Substitutions in a minibinder against a DUF6285 domain-containing protein

The target is a DUF6285 domain-containing protein from Azospirillaceae.

Target sequence: MTPELPDAGNLLETALNSLRTDLLPYLPDHARYTGLMVANALSIALRDLRAEPARAEMEAAMTRLIGRNDATTLCRAIQAGRFDAPDHDSALRLNLLLITKARLSINNPKALG

Starting minibinder: VPRLPDSVLDALLAYAFGGASPILRASQLTPEAREIAEAVVRDLFGDDPEVIERARRELERRF

This is the structural model for those sequences.
């Protein structure tokens, strides 16, 4: 993928991978703690940067299905067959897909193969 | 189209709802909702049983 502007998440991920692979193993003892703290800070920033858009998408998808961001209400609606009719099943399929993709993008992006 | 195992659907549903509340399990789905959930698995991972099983393992690593 060739973005027109640098993707901040991709830049942070590249920096974090380079630090962990190419720098941390070679730091002198007095610099090792600082290096670990920088890696931790980059990791937190990357997770935070990627989590907000994914959370917003999950909330939007939930709201499209049931009018509110409430997983328990959605679960009960699914159990009750609320989306089983042909005029509703496409909405559940699409929005459940979006919710799952959003969670995978935060926690386990490799599963999005 | 072959049915997917309950374990695959359980993993999907747990992940979709955050893992904090796996209150909806495959055994609790209507037949219609189960077809929708299976379609979501295939939309995400394709139809290859080996790919789907690998994906199940990744979904269970949640959080």
């Amino acid at each position: 993928m060739t973005p027109e502007l640098p993707d901040a998440g991709n830049l942070l991920e590249t920096a974090l991978n380079s630090l962990r692979t190419d720098l941390l193993p070679y730091l002198p003892d007095h610099a090792r703690y600082t290096g670990l703290m920088v890696a931790n800070a980059l990791s937190i920033a990357l997770r935070d940067l990627r989590a907000e858009p994914a959370r917003a998408e999950m909330e939007a998808a939930m709201t499209r299905l049931i009018g509110r961001n409430d997983a328990t209400t959605l679960c009960r609606a699914i159990q009750a067959g609320r989306f089983d009719a042909p005029d509703h099943d496409s909405a559940l399929r699409l929005n459940l897909l979006l919710i799952t993709k959003a969670r995978l993008s935060i926690n386990n992006p490799k599963a999005l193969g | 189209v072959p049915r997917l195992p309950d374990s695959v659907l359980d993993a999907l549903l747990a992940y979709a709802f955050g893992g904090a509340s796996p209150i909806l399990r495959a055994s609790q789905l209507t037949p219609e909702a189960r077809e929708i959930a299976e379609a979501v698995v295939r939309d995400l991972f394709g139809d290859d049983p080996e790919v789907i099983e690998r994906a199940r393992r990744e979904l269970e690593r949640r959080f």

All structures and binding outcomes here are predictions, with no experimental measurement behind them.

The first variant, Ile36→Leu, is a far poorer predicted binder than the starting design, which serves as the baseline. Ile36, in binder helix 2, rests against target Asp89, Leu92 and Arg93, whereas the variant has no reliable docking position. The two side chains are isomers, so shape probably matters here.

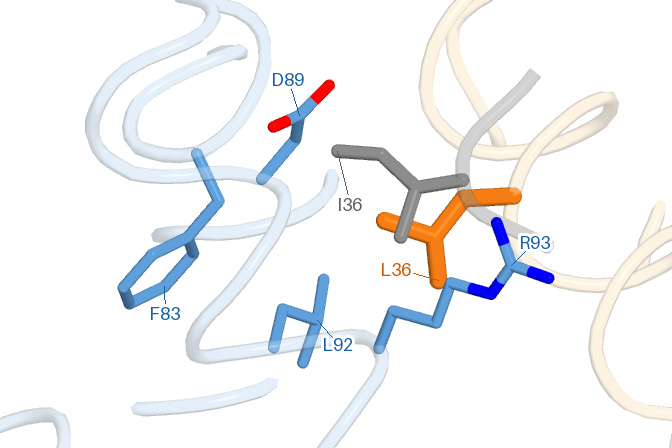
Ile36→Leu beside target Phe83, Asp89, Leu92 and Arg93, with the old side chain gray, the new one orange and target residues blue. Throughout, dashed lines are the polar contacts of just the one model drawn; only those that persist from model to model count as bonds in the text.

With Phe45→Gly, computed binding goes down. This helix 2 phenylalanine only grazes target Leu104 and Ala111, and glycine makes no lasting contact. Binder Arg62 gains a hydrogen bond to target Asn107, but binder Glu58 and Leu59 lose contacts, suggesting that the ring helps position helix 3.

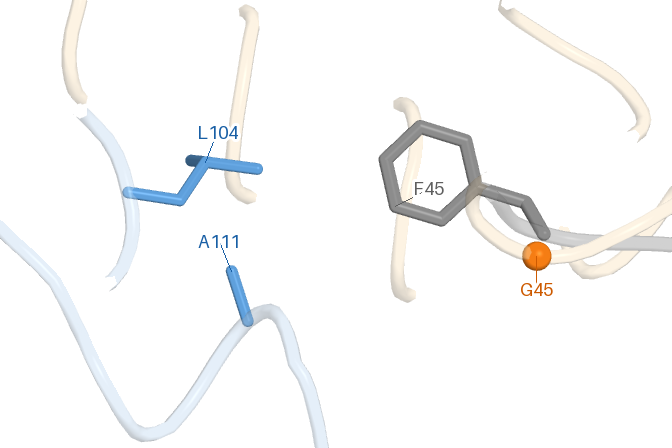
Phe45→Gly with target Leu104 and Ala111.

Asp43→Asn is predicted to be deleterious. In helix 2, Asp43 forms a salt bridge with target Arg93 and touches target Leu97. Asparagine, similar in size but neutral, keeps only the Leu97 contact, which points to the value of the negative charge.

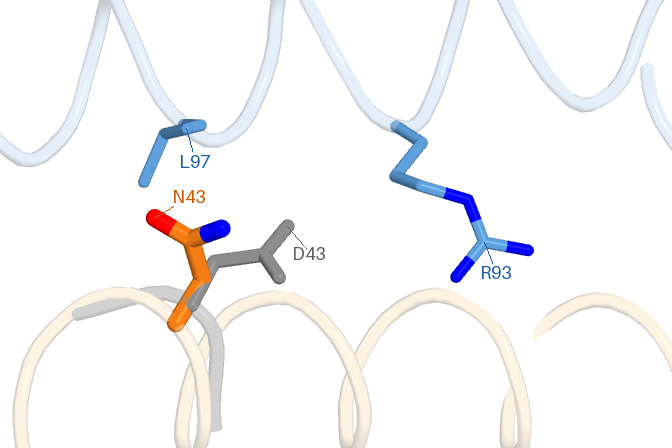
Asp43→Asn with target Arg93 and Leu97.

At the same position, Asp43→Tyr greatly underperforms the baseline in silico. No dependable complex emerges. Tyrosine gives up the charge that pairs with target Arg93, and its ring may also crowd target Leu97.

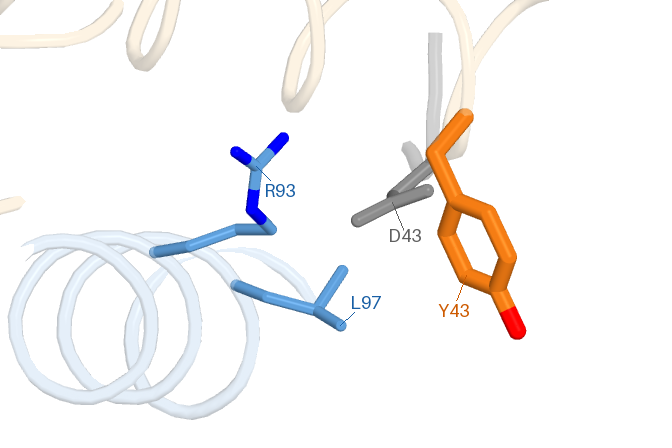
Asp43→Tyr beside target Arg93 and Leu97.

Asp43→Val is much less likely to bind, by the model, and cannot be placed with confidence. Valine cannot form the salt bridge and suits helices rather poorly. All three replacements lack the carboxylate, the likeliest shared cause of their decline, and Asp43 stays.

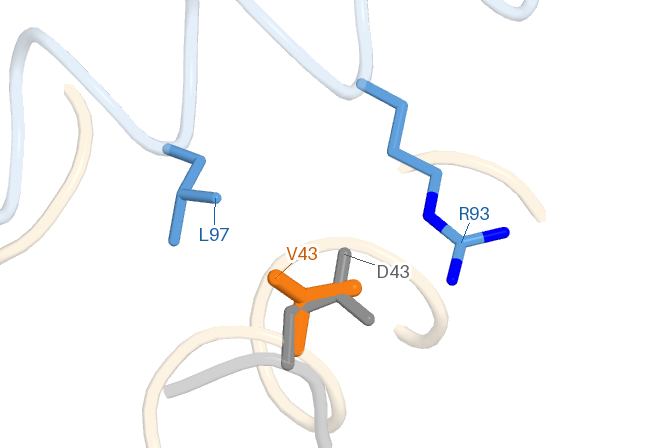
Asp43→Val, superimposed on the baseline pose, with target Arg93 and Leu97.

Leu44→Phe sends computed binding sharply down. Leu44, in helix 2, nestles against target Leu97, Thr100 and Lys101, while the variant finds no convincing fit. The rigid ring is plausibly too large for this space.

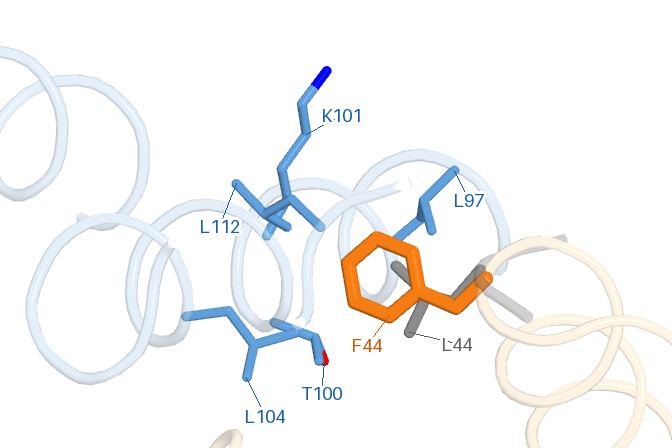
Leu44→Phe among target Leu97, Thr100, Lys101, Leu104 and Leu112.

Leu12→Arg + Phe17→Val + Leu29→Phe is predicted to be strongly deleterious. In baseline helix 1, Leu12 meets target Thr100 and Phe17 covers target Ala71, Leu74, Cys75 and Ile78; the binder's loop residue Leu29 brushes that same isoleucine. The variant has no reliable placement. Burying a charge or uncovering the hydrophobic patch could be responsible, but the effects cannot be separated.

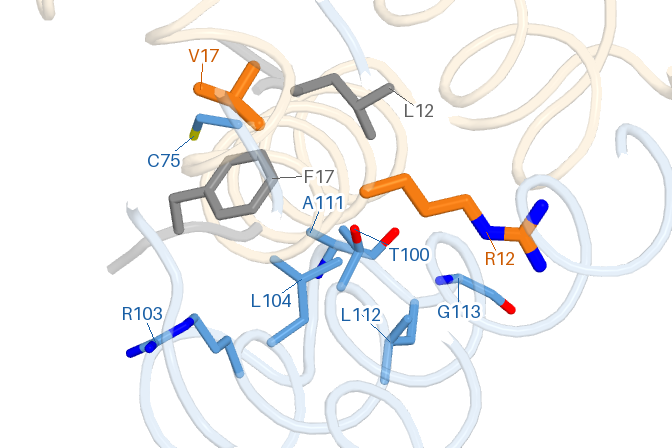
Phe17→Val and Leu12→Arg, superimposed on the baseline pose, with target Cys75, Thr100, Arg103, Leu104, Ala111, Leu112 and Gly113.

The variant Ile36→Leu + Leu44→Ile + Phe63→Met is a much poorer predicted binder. Both helix 2 positions keep their target neighbors, but the terminal methionine loses the contact Phe63 makes with target Asn107. Backbone hydrogen bonds from binder Ala16 and Glu58 to target Arg103 and Asn108 also disappear. Ile36→Leu, unfavorable alone, may contribute even though its contacts survive here.

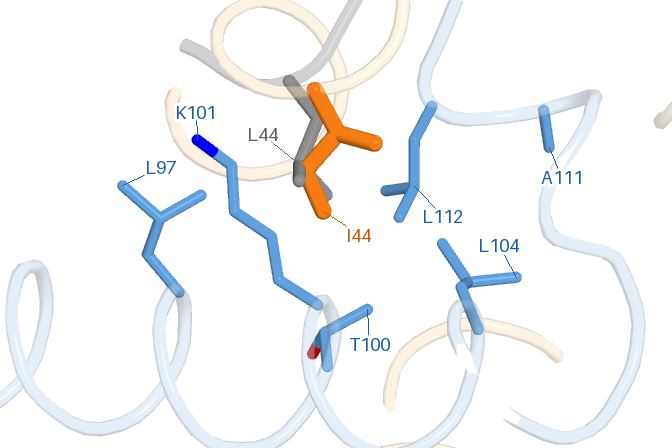
Leu44→Ile with target Leu97, Thr100, Lys101, Leu104, Ala111 and Leu112.

Leu24→Val underperforms in silico. From a binder loop, leucine reaches target Cys75, Ile78 and Gln79. The shorter valine keeps Cys75 and Gln79 but misses Ile78, so lost hydrophobic packing is the likely cost.

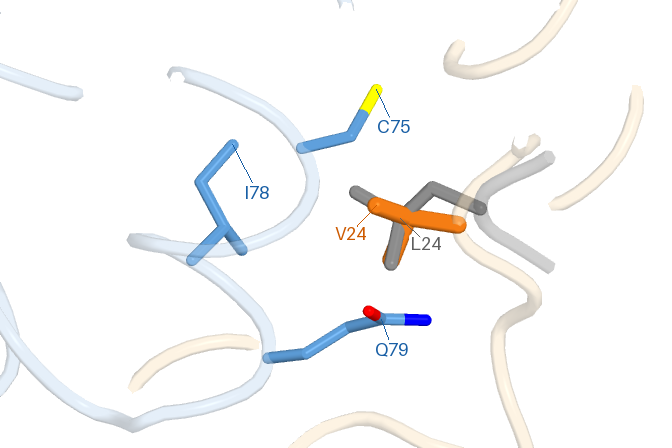
Leu24→Val with target Cys75, Ile78 and Gln79.

For Thr30→Leu + Ala33→Phe + Arg61→Val, computed binding goes down steeply. In the baseline, loop residue Thr30 hydrogen-bonds to target Asp84, Ala33 of helix 2 skims target Ile78 and Asp84, and Arg61 in the tail just reaches target Asn108. The variant does not dock convincingly. Losing the hydroxyl or forcing a ring into an alanine's space might explain this, though neither is tested alone.

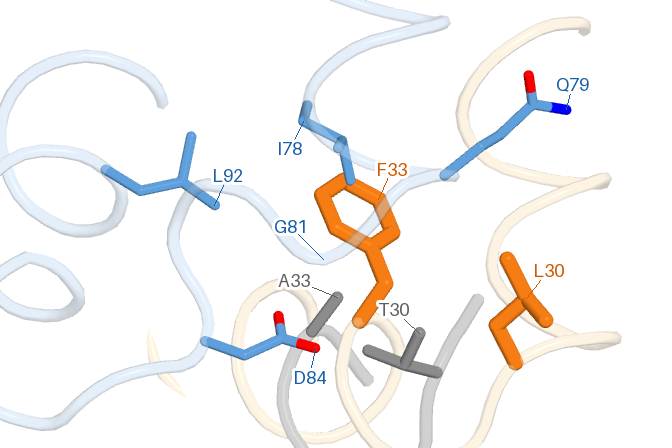
Ala33→Phe and Thr30→Leu, superimposed on the baseline pose, with target Ile78, Gln79, Gly81, Asp84 and Leu92.

Leu24→Phe + Thr30→Arg + Ala39→Met is, by the model, far less likely to bind. It enlarges the loop residue lying on target Cys75, Ile78 and Gln79, the hydrogen-bond partner of target Asp84, and the helix 2 alanine touching target Arg93. Arginine could in principle pair with Asp84, but no trustworthy complex results, perhaps because of the combined bulk.

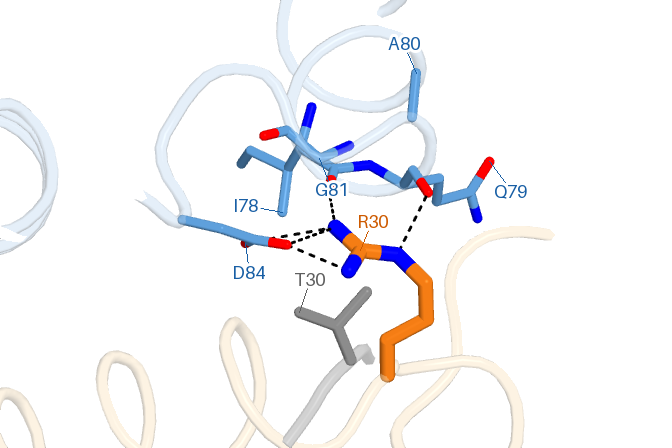
Thr30→Arg with target Ile78, Gln79, Ala80, Gly81 and Asp84.

Gly18→Val gives a far poorer predicted binder, with no well-defined position on the target. Gly18, in the loop after helix 1, has only a glancing contact with target Arg103, too little to explain the result. The loop may need backbone angles that glycine allows and valine resists.

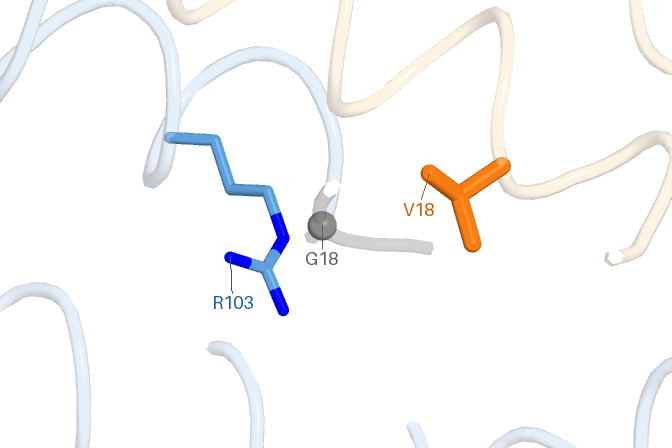
Gly18→Val, superimposed on the baseline pose, with target Arg103.

Glu32→Arg + Ala39→Glu + Ala55→Lys is predicted to be beneficial. In helix 2, Glu32 holds a negative charge near target Asp84; arginine removes that like-charge pairing and forms a salt bridge with target Asp89. Glu39 adds a salt bridge to target Arg93, which alanine merely touches. In helix 3, Lys55 hydrogen-bonds to the backbone of target Ala111, where alanine makes no lasting contact.

Some contacts are lost, including the backbone hydrogen bond between binder Ala16 and target Arg103. Better charge matching plausibly outweighs them, although no single substitution can take the credit. All three are carried forward as the new baseline.

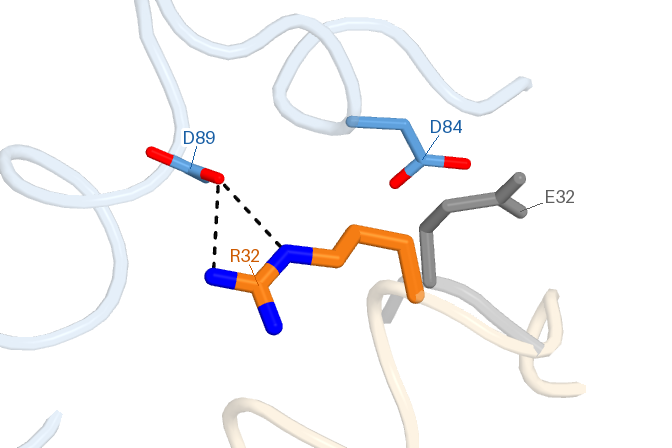
Glu32→Arg with target Asp84 and Asp89.

Against this baseline, Leu12→Phe + Leu29→Lys + Glu39→Gln underperforms severely in silico. It puts a ring where leucine meets target Thr100, brings a charge near the nonpolar target Ile78, and removes the charge behind the new salt bridge to target Arg93. Any of these could matter, and the modelled complex is too uncertain to tell.

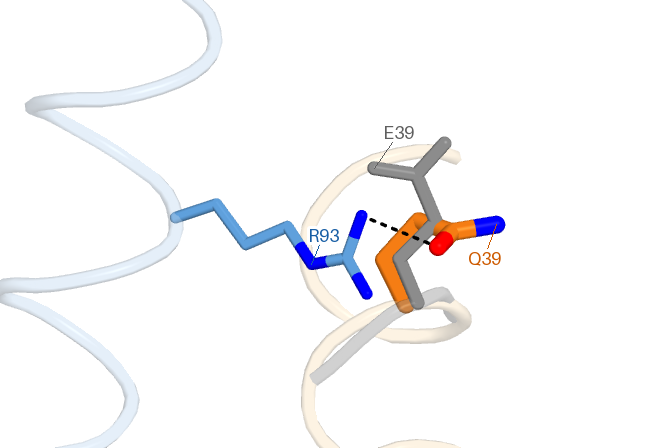
Glu39→Gln with target Arg93.

With Leu12→Ile, computed binding goes up. Both side chains lie against target Thr100 from helix 1, so the contacts do not explain the gain; isoleucine may simply fill the space more snugly. The substitution joins the baseline.

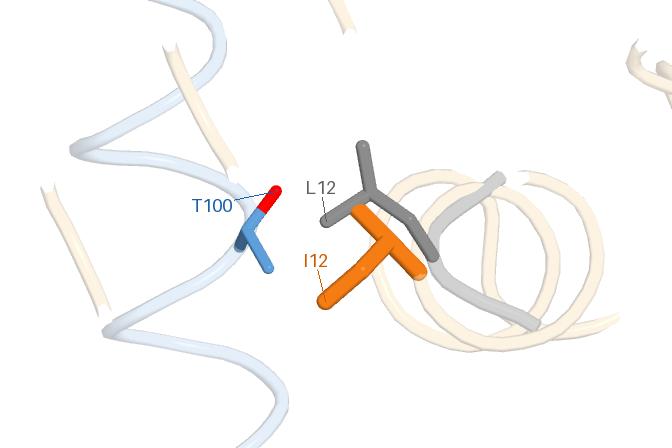
Leu12→Ile with target Thr100.

Tyr15→Glu + Ala33→Val + Phe45→Met is a poorer predicted binder than the updated baseline. Tyr15, in helix 1, lies across target Arg103, Leu104 and Asn108 and hydrogen-bonds to the last. Glutamate keeps only Leu104 of these and bonds to target Asn107 instead. In helix 2, Val33 picks up target Leu92 and Met45 stays peripheral, while Val40 and Asp43 lose packing against target Arg93 and Leu97, respectively. The missing tyrosine ring may be the cost, but it is not isolated, and none of the three is kept.

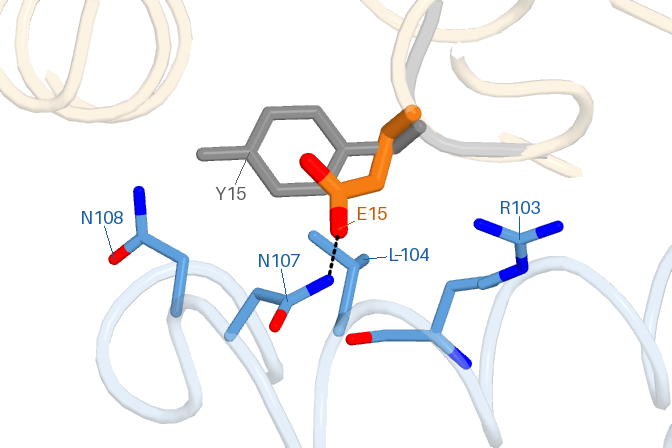
Tyr15→Glu with target Arg103, Leu104, Asn107 and Asn108.

The best design overall carries Leu12→Ile + Glu32→Arg + Ala39→Glu + Ala55→Lys. It is a far better predicted binder than the starting design, and its interface is modelled with confidence.

Final sequence: VPRLPDSVLDAILAYAFGGASPILRASQLTPRAREIAEEVVRDLFGDDPEVIERKRRELERRF

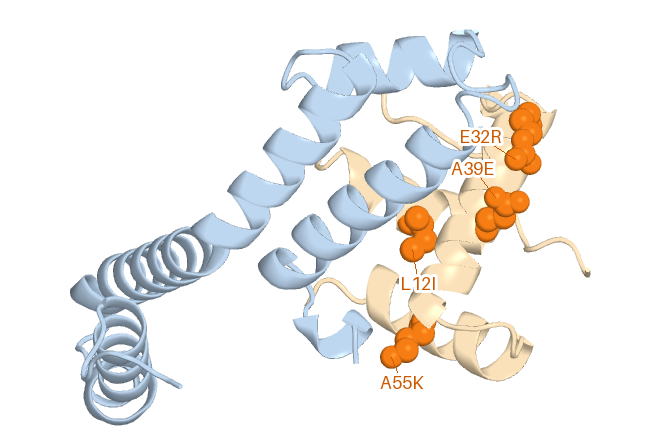
The whole final complex, with the target pale blue, the binder pale orange and side chains that differ from the start as orange spheres.

Against this target, the predictions favor closely fitted hydrophobic side chains bordered by complementary charges. Binder Ile36, Val40 and Leu44 supply aliphatic packing along the target helix from Asp89 to Lys101. Binder Phe17 and Leu24 cover the patch around target Cys75, while binder Ile12 and the aromatic Tyr15 meet the stretch from target Thr100 to Asn108. Around them, the favored binder has acids at positions 39 and 43 for target Arg93, arginine at 32 for target Asp89, a hydroxyl at 30 for target Asp84, and Lys55 and Glu58 hydrogen-bonding to target Ala111 and Asn108.

The predictions disfavor neutralizing binder Asp43, shortening Leu24, swapping Ile36 for leucine or Leu44 for phenylalanine, and probably placing an acid beside target Asp84. They also favor keeping binder Gly18 and Phe45, which hardly touch the target but may hold the binding surface in shape.